The starting design was a nanobody, a single antibody domain of 120 residues, and its target was a TIR domain-containing protein from Streptomyces. Every pose, contact and verdict in this talk was computed; nothing was measured at the bench, so whether any of these proteins truly binds is unknown. Residues are numbered straight along each chain as shown.

The target sequence: MSRPRVFISFQIKDSWAREFFLEGVREIPGDFEIVDHSIRYPFDSGWKDKCRPRIADTHGTVVLVGATTFASAPVSWEIQQTLLQGNELIGIQVQDGEIYRIPDNLSRRNVMRWDFVRLSSLISAWV

The starting nanobody: QVQLQESGGGLVQAGGSLRLSCAASGSTDSIKTMGWYRQAPGKQRELLASITRDGTGIYADSVKDRFTISRDNAKNTVYLQINSLKPEDTAVYYCNSRNRRGDIPKEQYWGQGTQVTVSS

Co-folded model of the target and the binder:
Amino acid sequence: MSRPRVFISFQIKDSWAREFFLEGVREIPGDFEIVDHSIRYPFDSGWKDKCRPRIADTHGTVVLVGATTFASAPVSWEIQQTLLQGNELIGIQVQDGEIYRIPDNLSRRNVMRWDFVRLSSLISAWV
Amino acid sequence: QVQLQESGGGLVQAGGSLRLSCAASGSTDSIKTMGWYRQAPGKQRELLASITRDGTGIYADSVKDRFTISRDNAKNTVYLQINSLKPEDTAVYYCNSRNRRGDIPKEQYWGQGTQVTVSS
Repeated sequence: MSRPRVFISFQIKDSWAREFFLEGVREIPGDFEIVDHSIRYPFDSGWKDKCRPRIADTHGTVVLVGATTFASAPVSWEIQQTLLQGNELIGIQVQDGEIYRIPDNLSRRNVMRWDFVRLSSLISAWV
Repeated sequence: QVQLQESGGGLVQAGGSLRLSCAASGSTDSIKTMGWYRQAPGKQRELLASITRDGTGIYADSVKDRFTISRDNAKNTVYLQINSLKPEDTAVYYCNSRNRRGDIPKEQYWGQGTQVTVSS
């Protein structure tokens, strides 16, 4: 059985949520590989060309939804690439007690709160 | 295995329209998405649009106002409607299918391509 390969889409101001995700999945049974391409400074015109094959090399994308994620052009582009390539998609509302606006191209059906057991189960089914 | 056969290409004047077709045969139940790519001379193959099994079309920014992807499940056929054609749309257009499951690199199939030529 191949390991699920995961791309993490997030804004740098939500880096704490990426670390929380990585720590949480380490604490539970699961065997999947994080293909983490942090696009912290996507100001050159070549970043999409680097990111496209990394998304293609994954089964799906986890989008970390913080307060300003809905307005992030890089995150929106990463979601669109995930959808275009037919990859799986999960969004996570990163702050307990908050319901942040999600990117327009992210379906609410794919968005959840932190639940590492459920996340591990959903991601394992991607293969 | 999946076989893909494109049709509908040809020569058209700028501002015109074409409808490309892609018929799928073989193990079509295994298909998760179908899509259209194009490749102009000297350029990399570009993913334009894809469609899910339930008929949801997803588009690249470069074409979302002019191109429409659709499917006829009874015929296992996917269509790409191309409107307001420009000379820069001249390319070979390829149909692609991607299977529901598999290891990476992902299992996918390609058609032979159909030429679209847009005269100015």

In the modelled complex, the nanobody sat on a surface built largely from the target's helical stretch Q80 to Q85, the neighboring G86, N87 and E88, and a second patch around A56 to H59. From CDR1, the binder's K32 reached the target's backbone at G86 and formed a salt bridge with E88. From CDR2, S50 used its side chain to hydrogen-bond to the backbone of L84, while I58 lay against Q80, L83 and L84, and the backbone of Y59 hydrogen-bonded to Q80. The framework residue L47 rested on L84 and Q85.

CDR3 covered the rest. R98 hydrogen-bonded to the backbone of Q85 and lay along that residue. The backbone of G102 bonded to H59, D103 bonded to S2, and I104 nestled among R5, D57, T58 and H59. K106 held the backbone of A56 and T58 and also bonded to N87. This was the first template, the design against which each mutant was compared.

The first mutant carried S50Y. In the template, S50 was a small CDR2 residue, touching L84 and hydrogen-bonding to its backbone. The replacement was computed to be strongly unfavorable, and the template stayed as it was. No reliable placement came out for this mutant, so any new contacts of Y50 are unknown. A likely reason is size: tyrosine is far bulkier than serine, and S50 sat directly against the target.

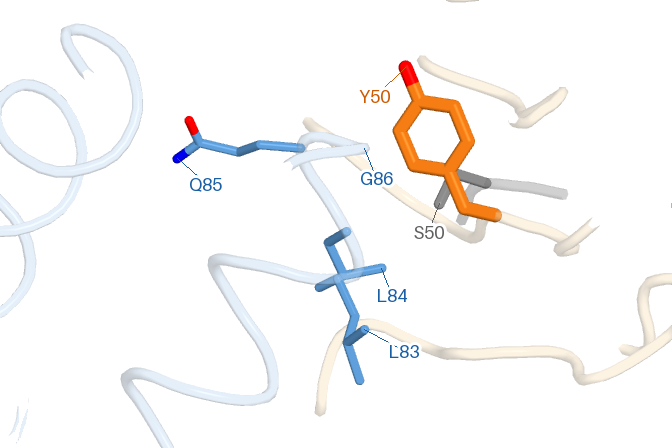
Close-up of S50Y, with the old side chain in gray, the new one in orange and target residues L83, L84, Q85 and G86 in blue. Dashes in these pictures mark polar contacts in a single prediction; only those that persist from model to model count as bonds in the text.

The next mutant joined two replacements, Y59W + I104M. Y59, at the edge of CDR2, contributed a backbone hydrogen bond to Q80, and I104, in CDR3, sat among R5, D57, T58 and H59. Predicted affinity fell sharply, so neither replacement was kept. The model gave no dependable view of W59 or M104. Methionine is longer and more flexible than isoleucine, which may have suited that pocket of contacts less well, but the pair cannot say which replacement did the harm.

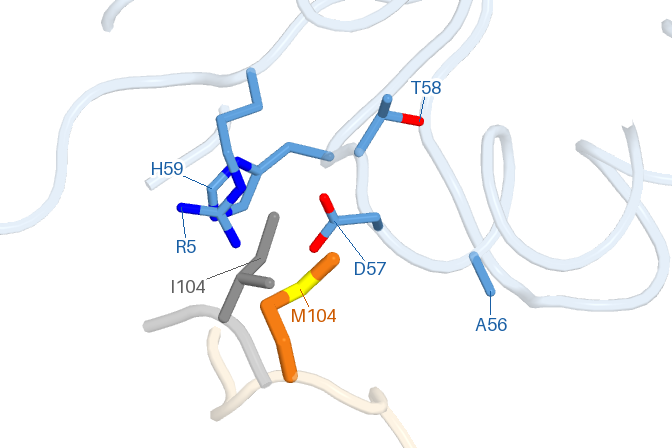
Close-up of I104M, with target residues R5, A56, D57, T58 and H59.

I104 came up again, alone this time, as I104P. The isoleucine's role was the same: a greasy side chain against R5, D57, T58 and H59. This replacement was predicted to be tolerated, with binding about level with the template, which was left unchanged. P104 touched the same four target residues. Proline is also nonpolar, and that probably let it stand in for isoleucine here.

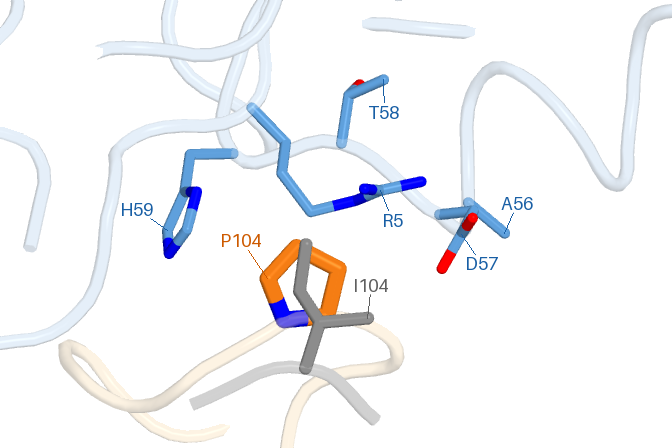
Close-up of I104P, with target residues R5, A56, D57, T58 and H59.

Then came S50Q + R98Y. S50 made its hydrogen bond to the backbone of L84, and R98, at the start of CDR3, did the equivalent at Q85 while lying against that residue. Together the replacements were predicted to be very damaging, and the template held. Neither new side chain could be placed with confidence. Glutamine is polar like serine but larger, so crowding at position 50 is one plausible cause; the loss of arginine's positively charged side chain is another, and this mutant does not separate them.

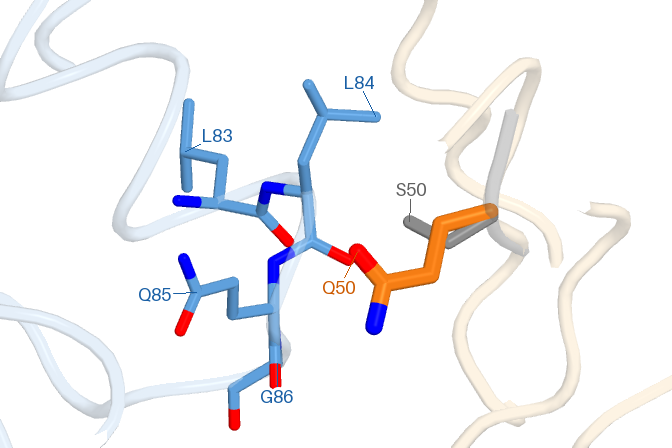
Close-up of S50Q, the variant laid onto the earlier design's pose, with target residues L83, L84, Q85 and G86.

The following mutant was K32L + D103Y. K32 bonded to the backbone of G86 and paired its positive charge with the negative charge of E88; D103 hydrogen-bonded to S2 near the start of the target chain. The model predicted a large loss in binding, and both original residues remained in the template. The new contacts could not be read. What is certain is that leucine has no charge to offer E88; whether that loss or the tyrosine at 103 cost more is open.

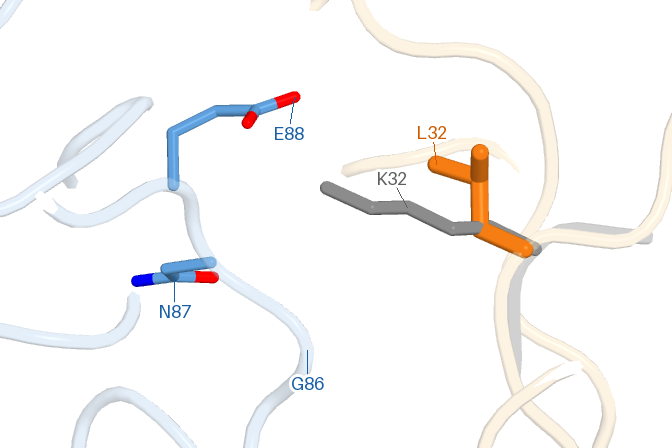
Close-up of K32L, with target residues G86, N87 and E88.

G102R + I104L changed two neighbors in CDR3. G102 used its backbone to bond to H59, and I104 held its place against R5, D57, T58 and H59. The pair was predicted to be tolerated: binding neither rose nor fell noticeably, and the template did not change. R102 kept the backbone bond to H59 and added contact with V127, while L104 still touched R5, T58 and H59 but no longer D57. Leucine is as greasy as isoleucine and similar in size, which probably explains why so much of that contact survived.

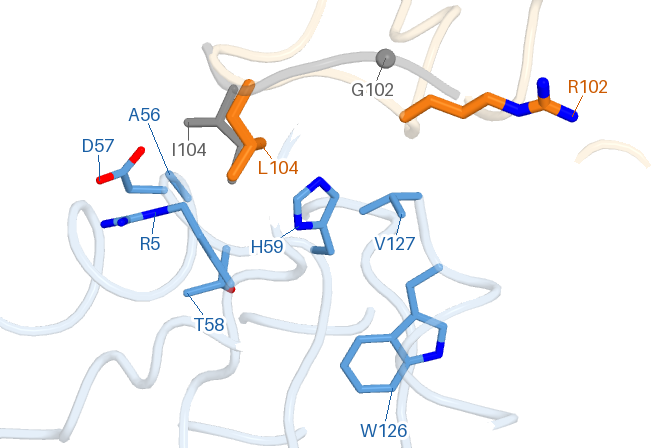
Close-up of I104L and G102R, with target residues R5, A56, D57, T58, H59, W126 and V127.

Position 50 returned with S50P, on its own. In the template, S50 still touched L84 and bonded to its backbone. Predicted affinity dropped steeply, and serine stayed. No trustworthy pose was available for P50. Unlike serine, proline has no hydroxyl, so it could not replace the side chain's hydrogen bond, and that is the likeliest part of the problem.

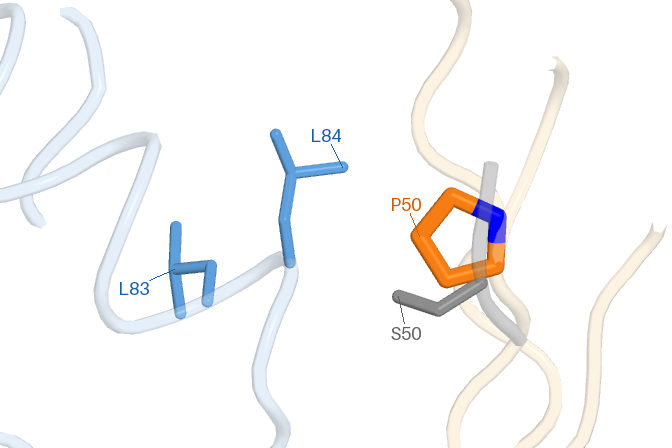
Close-up of S50P, with target residues L83 and L84.

K32A + Y59W followed. K32 supplied the salt bridge to E88 and the bond to the backbone of G86, and Y59 supplied the backbone bond to Q80. This pair was predicted to be tolerated, with binding about the same as the template's, so neither replacement was carried forward. Yet the modelled binder shifted. A32 kept only a contact with G86, and W59 had no lasting contact with the target. T52 now met L83, while L47 lost Q85 and both S50 and R98 lost their hydrogen bonds to the target's backbone. The contacts do not explain why the balance came out even; the likeliest reading is that the new position made up for what was lost. It also means that losing the lysine's charge was not ruinous in every setting.

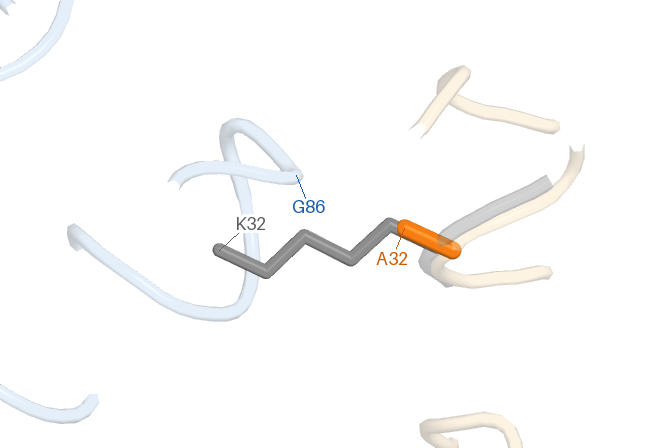
Close-up of K32A, the old binder laid onto the new pose, with target residue G86.

Next was Y59H + D103N. Y59 gave its backbone bond to Q80, and D103 its hydrogen bond to S2. The combination was computed to be highly unfavorable, and the template was retained. No contacts could be assigned to H59 or N103. Histidine is smaller and more polar than tyrosine, and asparagine lacks aspartate's negative charge; either change might have mattered, and the pairing leaves the question unsettled.

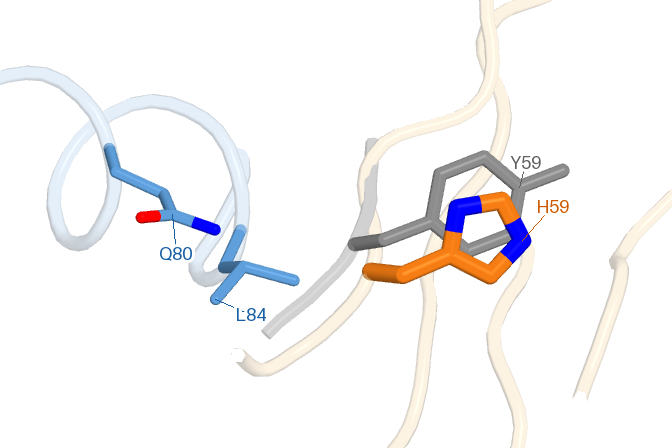
Close-up of Y59H, with target residues Q80 and L84.

Histidine appeared at 59 again in Y59H + R98N. Y59's backbone still bonded to Q80, and R98 reached the backbone of Q85 and rested on that residue. A large loss was predicted, and the template stood. The pose was again too uncertain to describe. Asparagine is shorter than arginine and uncharged, so it may not have reached Q85 as well, although H59 could equally have contributed.

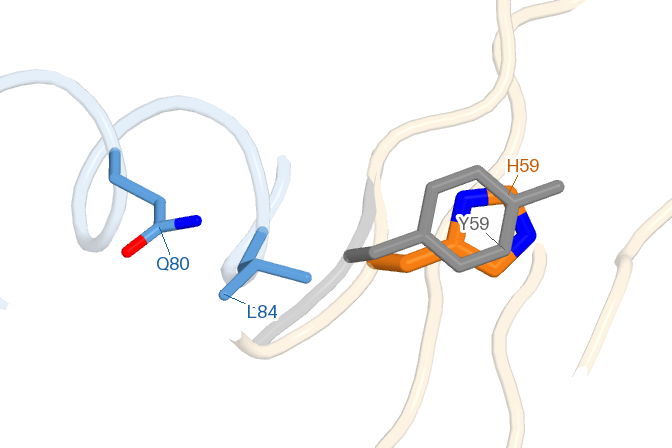
Close-up of Y59H, with target residues Q80 and L84.

The next mutant was I58V + R98Y. I58 was the greasy CDR2 residue against Q80, L83 and L84; R98 held Q85. Binding was predicted to be severely impaired, and neither replacement entered the template. The new contacts could not be resolved. Valine is only slightly smaller than isoleucine and just as nonpolar, so the exchange of charged arginine for aromatic tyrosine looks the more drastic change, though this pair alone cannot prove it was to blame.

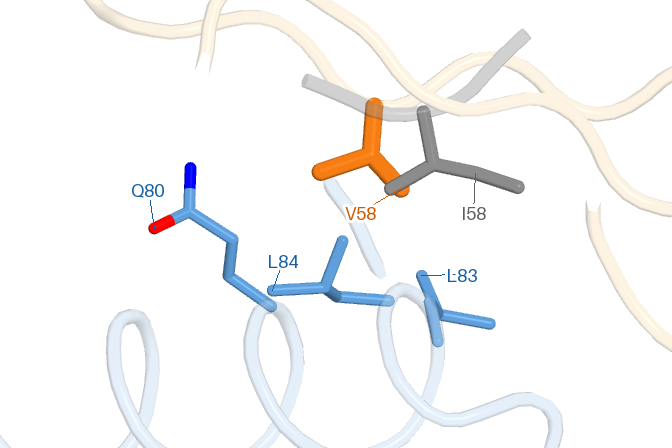
Close-up of I58V, with target residues Q80, L83 and L84.

S50V then put another small side chain at position 50. The serine it replaced touched L84 and hydrogen-bonded to that residue's backbone. The result was a large predicted loss, and serine stayed in the template. V50 had no dependable placement. Valine is not much bigger than serine but has no hydroxyl, so the missing hydrogen bond is again a reasonable suspect.

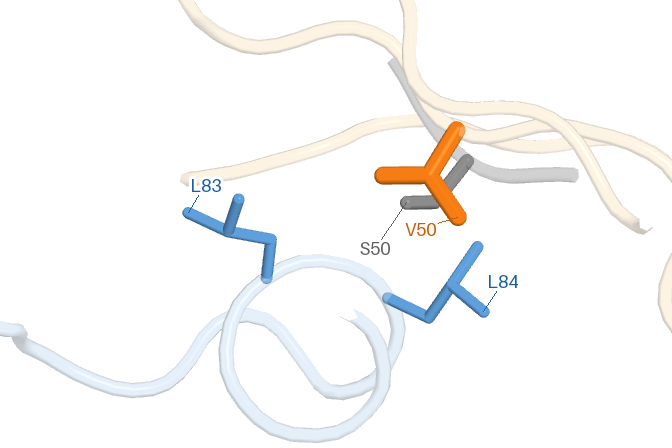
Close-up of S50V, with target residues L83 and L84.

I58V came back, now with E107V. I58 touched Q80, L83 and L84, whereas E107, late in CDR3, had no lasting contact with the target. This mutant was predicted to improve binding, a plain gain, so V58 and V107 both became part of the template. V58 kept all three of its predecessor's neighbors, and V107 still touched nothing consistently. D103 even lost its hydrogen bond to S2. The contacts do not explain the gain, and the two replacements were not tested apart, so neither can claim it.

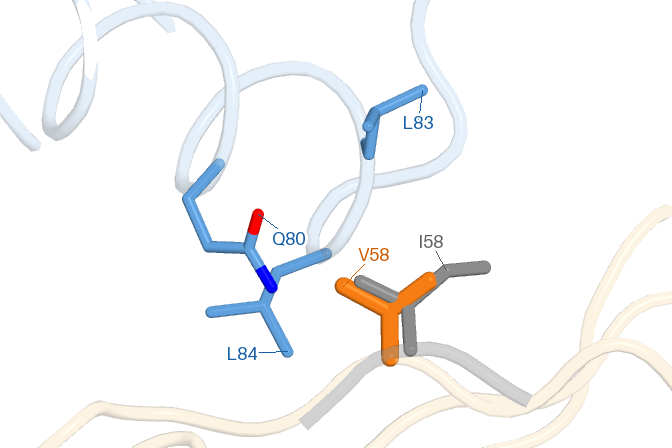
Close-up of I58V, with target residues Q80, L83 and L84.

On that new template, the next mutant was T52Y alone. T52, in CDR2, had made no steady contact with the target. The replacement was predicted to be advantageous, again by a plain margin, and Y52 joined V58 and V107 in the template. Its side chain hydrogen-bonded to the backbone of L83 and lay against that residue. Tyrosine offers both a broad aromatic ring and a hydroxyl, which probably let it do both jobs where threonine had done neither.

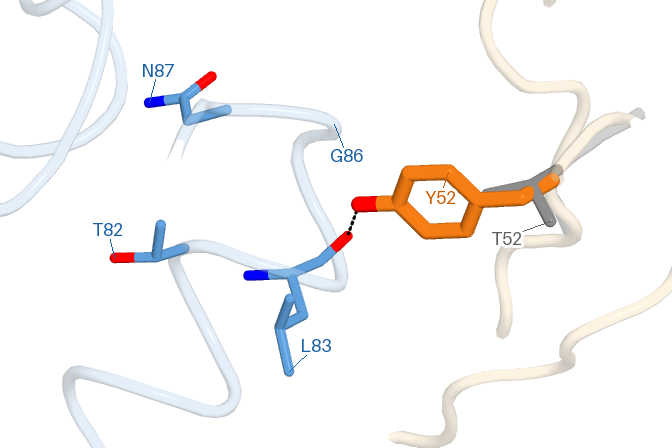
Close-up of T52Y, with target residues T82, L83, G86 and N87.

The mutant after that was V58T + D103L. V58 lay against Q80, L83 and L84, and D103 no longer had a steady partner on the target. Predicted affinity fell heavily, and the template kept both residues. No firm contacts were available for T58 or L103. Threonine is close to valine in size but more polar, which may have suited the leucines poorly; the leucine at 103 could also have played a part.

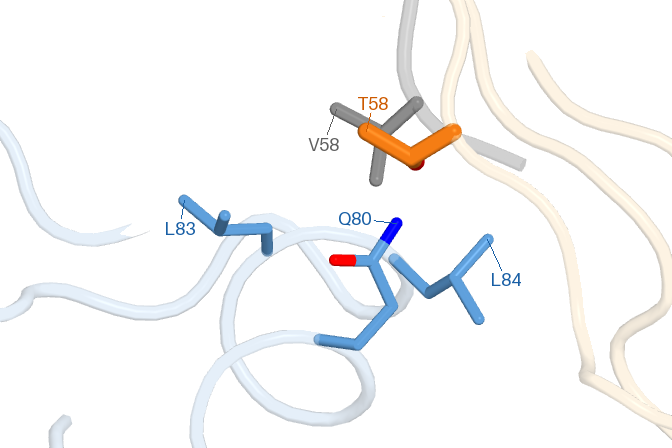
Close-up of V58T, with target residues Q80, L83 and L84.

That was the last mutant, and the best design overall was the template carrying I58V, E107V and T52Y. Its predicted binding was far better than the starting design's, and its modelled interface was confident. I104 now rested on R5, T58 and H59, and K106 still held A56, T58 and N87.

The final nanobody: QVQLQESGGGLVQAGGSLRLSCAASGSTDSIKTMGWYRQAPGKQRELLASIYRDGTGVYADSVKDRFTISRDNAKNTVYLQINSLKPEDTAVYYCNSRNRRGDIPKVQYWGQGTQVTVSS

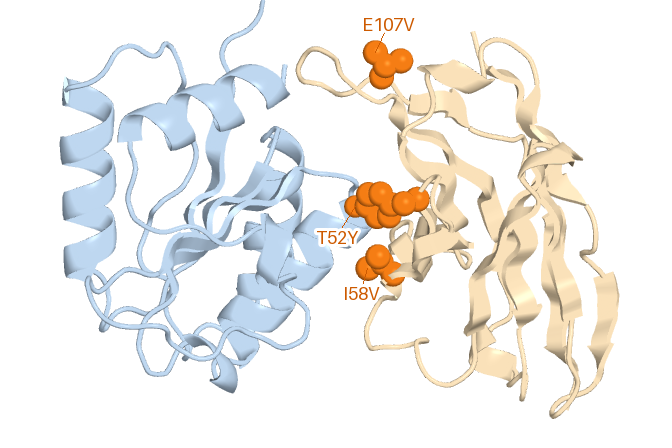
The whole final complex, with the target in pale blue, the binder in pale orange and the side chains that differ from the start as orange spheres.

So what does this target seem to want from a binder? The predictions favor a CDR2 that fits closely against the stretch from Q80 to L84. Position 50 gave the most consistent message: keep serine, small and able to hydrogen-bond. Tyrosine, proline and valine each failed there alone, and glutamine failed in a pair. Position 52 favors a tyrosine that can both cover L83 and bond to its backbone. Position 58 favors a compact, greasy residue; valine served well there, while threonine is doubtful, having been tried only alongside D103L.

In CDR3, the predictions favor keeping R98 against Q85, since every mutant that replaced it did badly, though always with a second change present. Position 104 calls for a nonpolar side chain facing R5, T58 and H59, and it has some latitude: proline was tolerated alone and leucine in a pair, while methionine appeared only in a losing pair. K106 was never varied, but its bonds to A56, T58 and N87 make it a sensible residue to keep.

Other positions call for more caution. K32 matches the negative charge of E88 and is worth keeping, although alanine was tolerated alongside Y59W in a shifted pose. At 59, histidine is best avoided on present evidence, since both pairs containing it lost heavily, while tryptophan gave mixed results. D103 is puzzling: its bond to S2 disappeared in a better design, yet every pair that replaced it fared badly. Each of those doubts could be narrowed by testing the replacement alone.